Scientist: This site on FAD synthase from Savagea mixes aromatic and aliphatic side chains with charged groups and exposed backbone. How can a nanobody cover the greasy parts while satisfying the polar ones?

The target is MKVYGENELDLDGAIVTIGAFDGLHRGHQQLIQKAQQRAELWGVPLVVYTFDPPPKVFFQNKQLLTPLEEKCQFLRNMQVDYTIFARFDEKYAARSAEKFIEELQRLRPMEVWVGDDFKFGKDQRGTAHMLREHFCTHEFEEITCRAGLRISSSRIRELLEKNQQALANDLLNREAVAMIRGK

The starting nanobody is QVQLQESGGGLVQAGGSLKLSCTASGLTSKNIVLGWFRQIARKKREFVASISLVNGYTNYLDSVKGRFIISRDDAKNTLYLQMNSLKPEDTAVYYCAAVELSTSPRDNEPKYYWGQGTQVTVSS

Colleague: Initially, binder V33, F37, F47, S50 and V99 surround target W42, while CDR3 runs along target residues 136 to 141. Numbering is sequential along each chain, not an antibody scheme. All structures and binding effects here are computed, not measured. Each mutant is compared with the reference, the best design so far.

Scientist: What do the binder swaps N31->R in CDR1 and P110->V in CDR3 do?

Colleague: They are predicted to destabilize the complex severely. N31 hydrogen-bonds to the target's T137 backbone, and P110 rests against target R38, W113 and H138. The mutant has no reliable pose, so its contacts are unknown. Arginine near target R132 might be repelled, but either swap could be responsible.

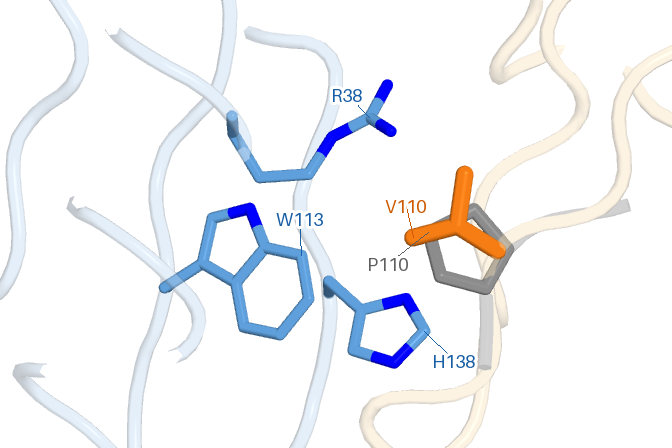
P110->V on the reference pose near target R38, W113 and H138, with the old side chain gray, the new orange and target residues blue. Here and below, any dashes link polar atoms that lie close in one sampled model; the description keeps to bonds found in a majority of the models.

Scientist: And Y57->G in CDR2 with D107->T in CDR3?

Colleague: Predicted affinity falls sharply. Y57 lies against target R108 and P109, whereas D107 only grazes target H138. Glycine removes the ring and may loosen the loop, though no dependable pose confirms this.

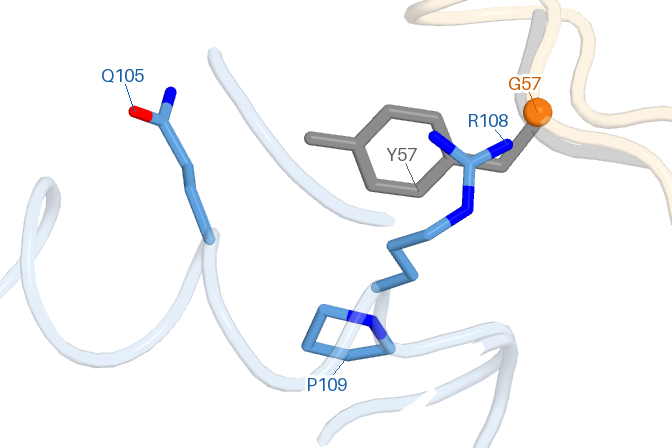
Y57->G on the reference pose, near target Q105, R108 and P109.

Scientist: What about V33->Y in CDR1 and N108->H in CDR3?

Colleague: The predicted effect is strongly negative. V33 sits against target W42 and C136, while binder N108 hydrogen-bonds to target H138 and the E141 backbone. Larger rings may crowd both spots, but the mutant's placement is uncertain.

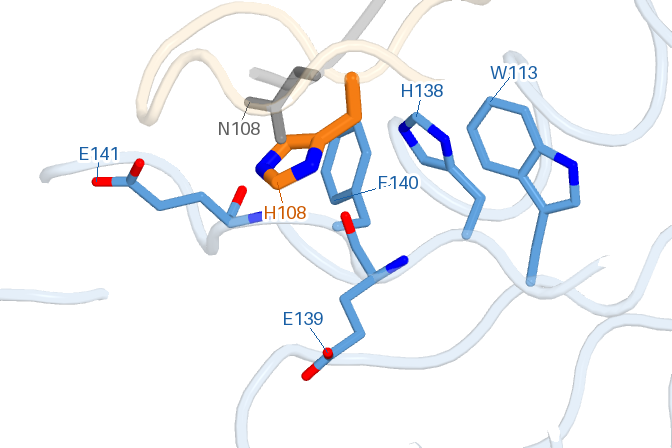
N108->H on the reference pose, beside target W113 and H138 through E141.

Scientist: Suppose we take Y57->L with D107->H?

Colleague: That is expected to reduce affinity greatly. Leucine is hydrophobic but lacks the flat face tyrosine offers target R108 and P109. With no trustworthy pose and D107 also changed, that explanation stays tentative.

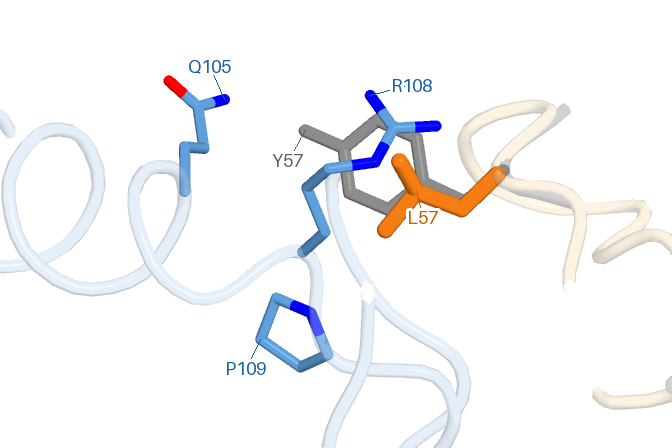
Y57->L on the reference pose, near target Q105, R108 and P109.

Scientist: How about N59->W in CDR2, with T103->W and P110->T in CDR3?

Colleague: This mutant is predicted to stabilize the complex and becomes the reference. N59 hydrogen-bonds to the target's W42 backbone and touches M110. W59 instead bonds to the target's R108 backbone and covers P109 and M110, and binder V33 now reaches M110 too. There are costs: W103 loses target R132, T110 merely brushes R38, and binder E109 loses its salt bridge to K34. Binder Y57 and P105 also shed some packing.

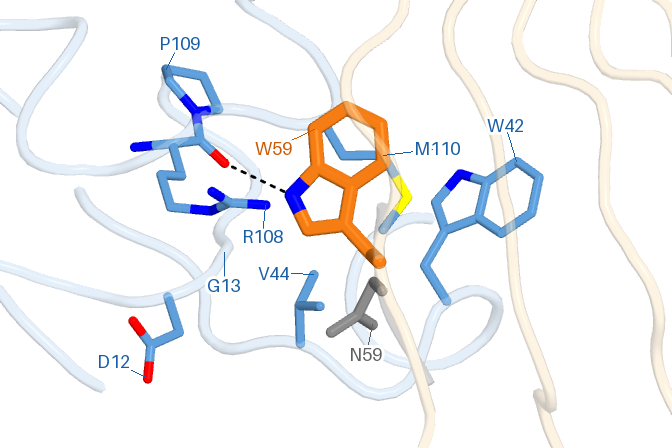
N59->W among target residues including W42, R108, P109 and M110.

Scientist: From there, what of S52->D in CDR2 and R106->K in CDR3?

Colleague: Predicted affinity drops steeply. S52 skims target C136, and R106 has no lasting partner. Aspartate might bury a charge unfavorably, but the model cannot place the mutant with confidence.

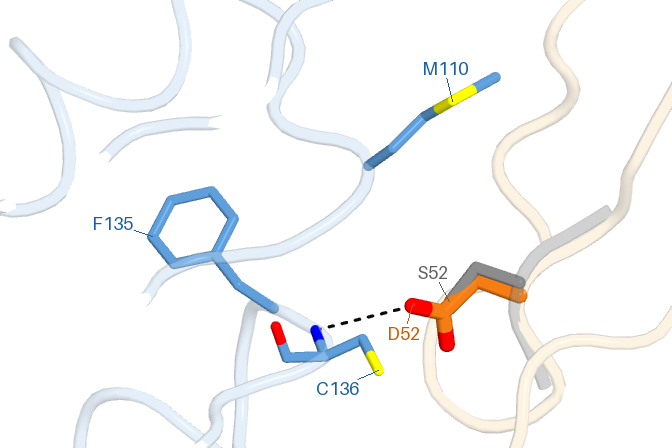
S52->D near target M110, F135 and C136.

Scientist: And S52->H with the CDR3 swap S104->T?

Colleague: A large reduction in affinity is expected. S104 makes no consistent contact, and no credible pose emerges. Perhaps the space by target C136 suits only a small residue at binder position 52, though neither swap there comes alone.

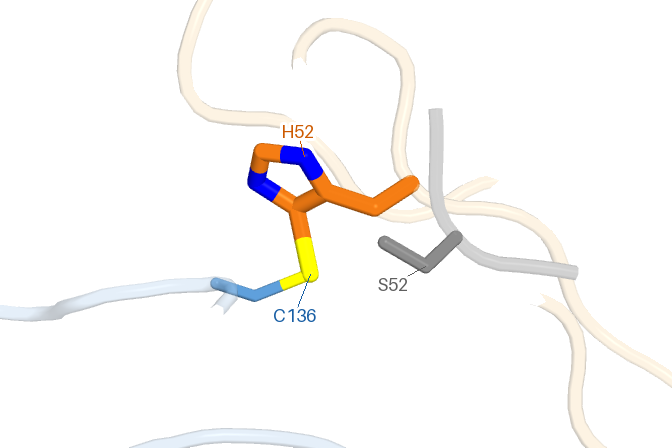
S52->H beside target C136.

Scientist: What happens with V54->F in CDR2, plus L101->V and S104->N in CDR3?

Colleague: They are predicted to destabilize the complex markedly. V54 fits against target H134, F135 and C136, and L101 spans target E111 and C136 through H138. Phenylalanine may overfill one spot and valine underfill the other, but the new arrangement is unresolved.

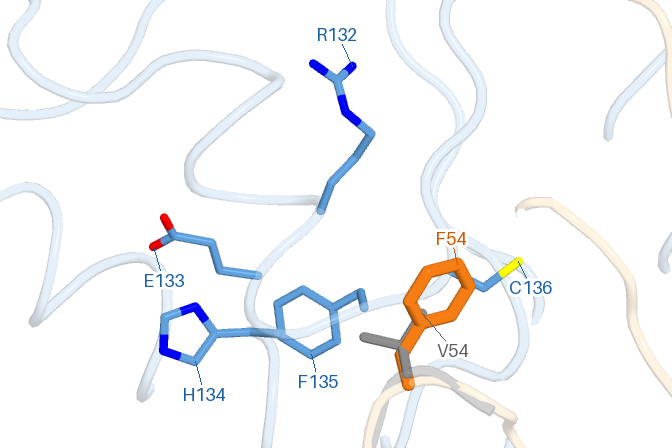
V54->F beside target R132 through C136.

Scientist: Consider V33->I with V99->T in CDR3.

Colleague: Predicted affinity is essentially unchanged, so the reference stays. I33 keeps valine's contacts and adds target E111. T99 remains against W42 and hydrogen-bonds to target R38. Both preserve a branched shape, which may explain the tolerance. The new bond may only repay the cost of stripping water from the hydroxyl.

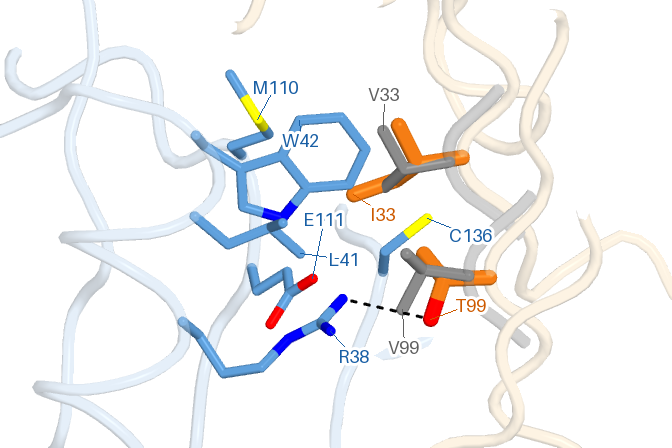
V33->I and V99->T near target R38, L41, W42, M110, E111 and C136.

Scientist: What about N31->D, with E109->P and Y112->F in CDR3?

Colleague: The predicted effect is heavily negative. D31 gains a salt bridge to target R132 but gives up the T137 backbone bond, since aspartate lacks asparagine's amide donor. Previously unengaged, position 109 now touches target K34 and bonds through its backbone to R38. F112 adds packing on W42 but loses tyrosine's hydrogen bond to R38. The lost bonds may outweigh the gains.

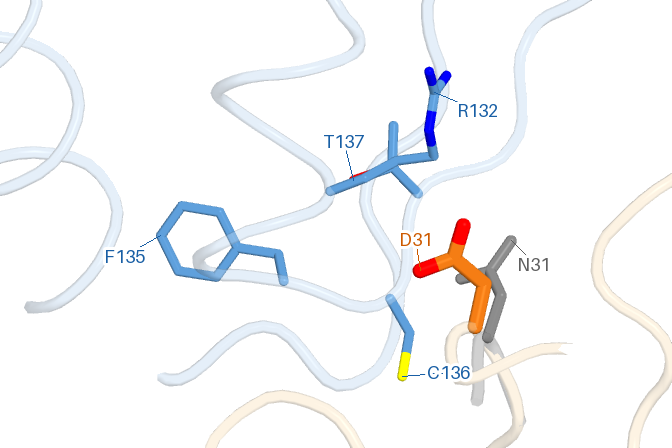
N31->D near target R132, F135, C136 and T137.

Scientist: And N55->F in CDR2 with P105->L in CDR3?

Colleague: Together they are expected to reduce affinity substantially. Phenylalanine cannot replace the N55 side chain's hydrogen bond to the target's H134 backbone. P105 only brushes target E141 in this reference, but may brace its loop. Without a reliable pose, these remain inferences.

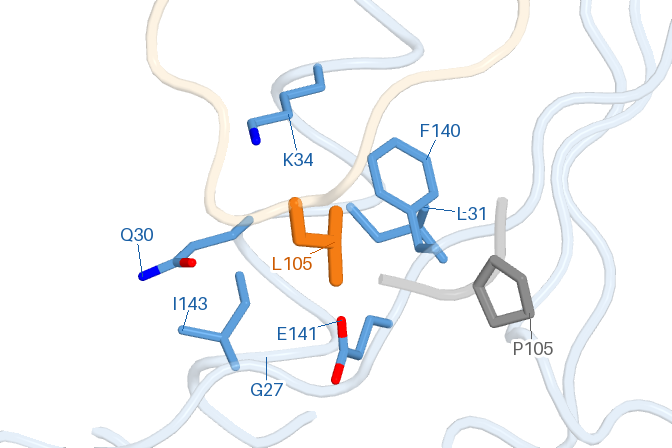
P105->L on the reference pose, near target L31, K34, F140, E141 and I143.

Scientist: What if P105->L accompanies I32->K in CDR1?

Colleague: Predicted affinity falls a long way. L105 reaches target L31, K34, F140 and I143, and K32 presses on C136, which I32 hardly touches. Meanwhile binder N31 loses its bond to T137. The extra packing may come at the expense of loop shape.

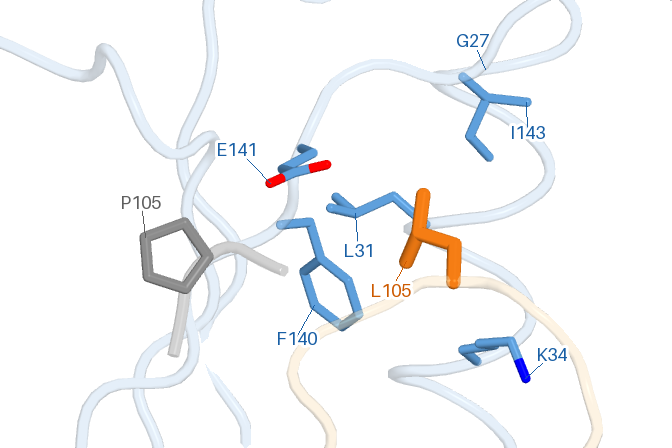
P105->L with the old binder laid onto the new pose, near target L31, K34, F140 and I143.

Scientist: How do V54->A and D107->F fare?

Colleague: They are predicted to destabilize the complex considerably. A54 retains target F135 and C136 but loses H134. F107 meets target K34 and F140, where aspartate has no stable contact. Reduced CDR2 packing or the loss of aspartate could matter, but the contacts hardly explain so large an effect.

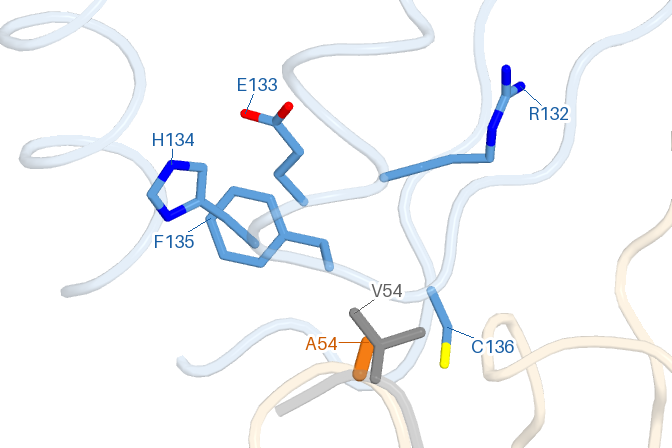
V54->A beside target R132 through C136.

Scientist: What about W103->T with T110->P?

Colleague: The predicted effect is positive, and this becomes the reference, with W59 retained. Both starting residues return: T103 regains target R132, and P110 again meets R38, W113 and H138. Binder S102 makes a backbone-to-backbone bond with target E139, binder N108 bonds to H138, and the salt bridge from binder E109 to K34 returns. The pair seems to reseat CDR3.

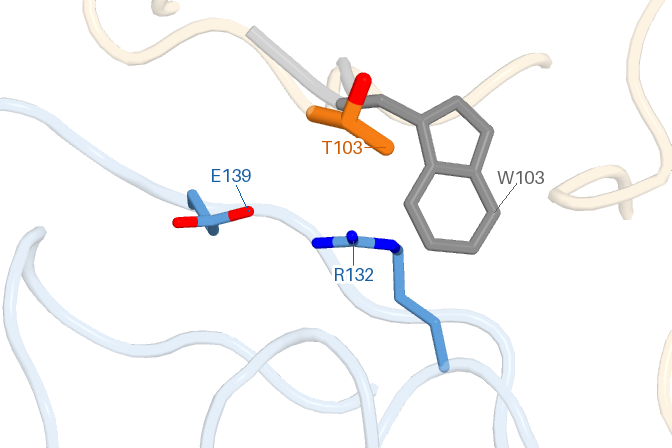
W103->T near target R132 and E139.

Scientist: And Y57->L, W59->N and N108->G?

Colleague: That is expected to reduce affinity drastically. The swaps remove the indole covering target P109 and M110, the amide bonding to the E141 backbone, and a tyrosine now only grazing target R108. No convincing pose remains to separate their effects.

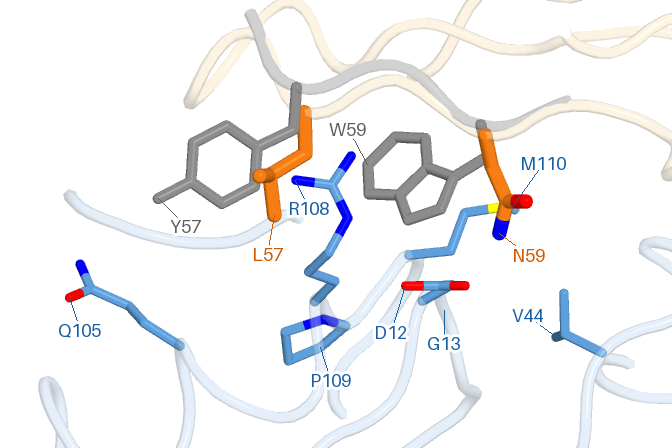
W59->N and Y57->L on the reference pose, near target R108, P109 and M110.

Scientist: What do Y57->F and P105->S do?

Colleague: The predicted effect is neutral, leaving the reference in place. F57 skims target R108 as tyrosine does, suggesting the hydroxyl is dispensable. S105 gives up proline's packing on target D116 but hydrogen-bonds to E141, perhaps an even trade.

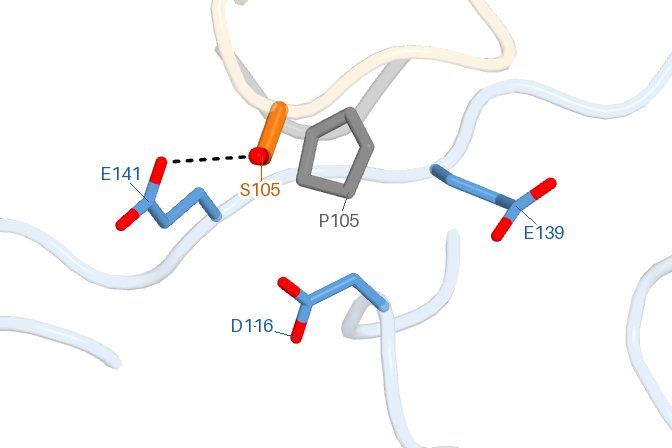
P105->S near target D116, E139 and E141.

Scientist: Which design comes out best overall?

Colleague: The one differing from the start only by N59->W. Its predicted affinity is far higher and its modelled interface is confident. That comparison isolates the tryptophan, whose benefit plausibly comes from covering target P109 and M110 while still donating a hydrogen bond.

Its sequence is QVQLQESGGGLVQAGGSLKLSCTASGLTSKNIVLGWFRQIARKKREFVASISLVNGYTWYLDSVKGRFIISRDDAKNTLYLQMNSLKPEDTAVYYCAAVELSTSPRDNEPKYYWGQGTQVTVSS

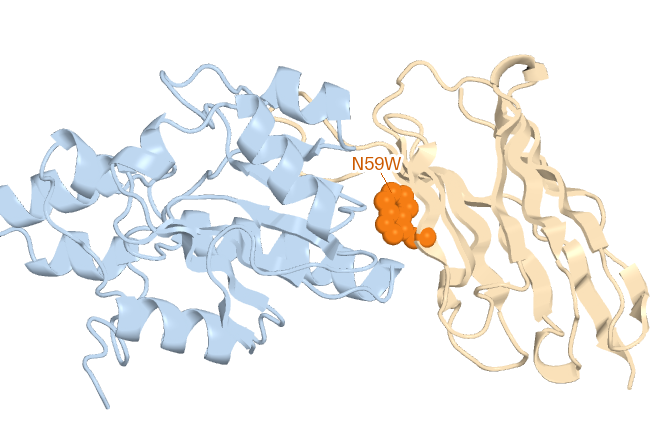
The final complex, with the target pale blue, the binder pale orange and the side chain differing from the start as orange spheres.

Scientist: So what does this target want from a binder?

Colleague: The predictions favor tryptophan at binder position 59 and a mostly hydrophobic collar around target W42, formed by F37, F47 and compact branched residues at 33 and 99. They favor keeping binder V54 and L101 around target C136, and T103 with P110 to seat CDR3. Binder N31, N55 and N108 supply amides for the target's backbone, S102 pairs with its strand, and E109 and Y112 engage target K34 and R38.

An aromatic ring at binder position 57, a small residue at 52, and proline or serine at 105 appear compatible. The predictions argue against crowding snug positions or trading backbone hydrogen bonds for extra bulk or charge, although those cautions rest on swaps made in combination.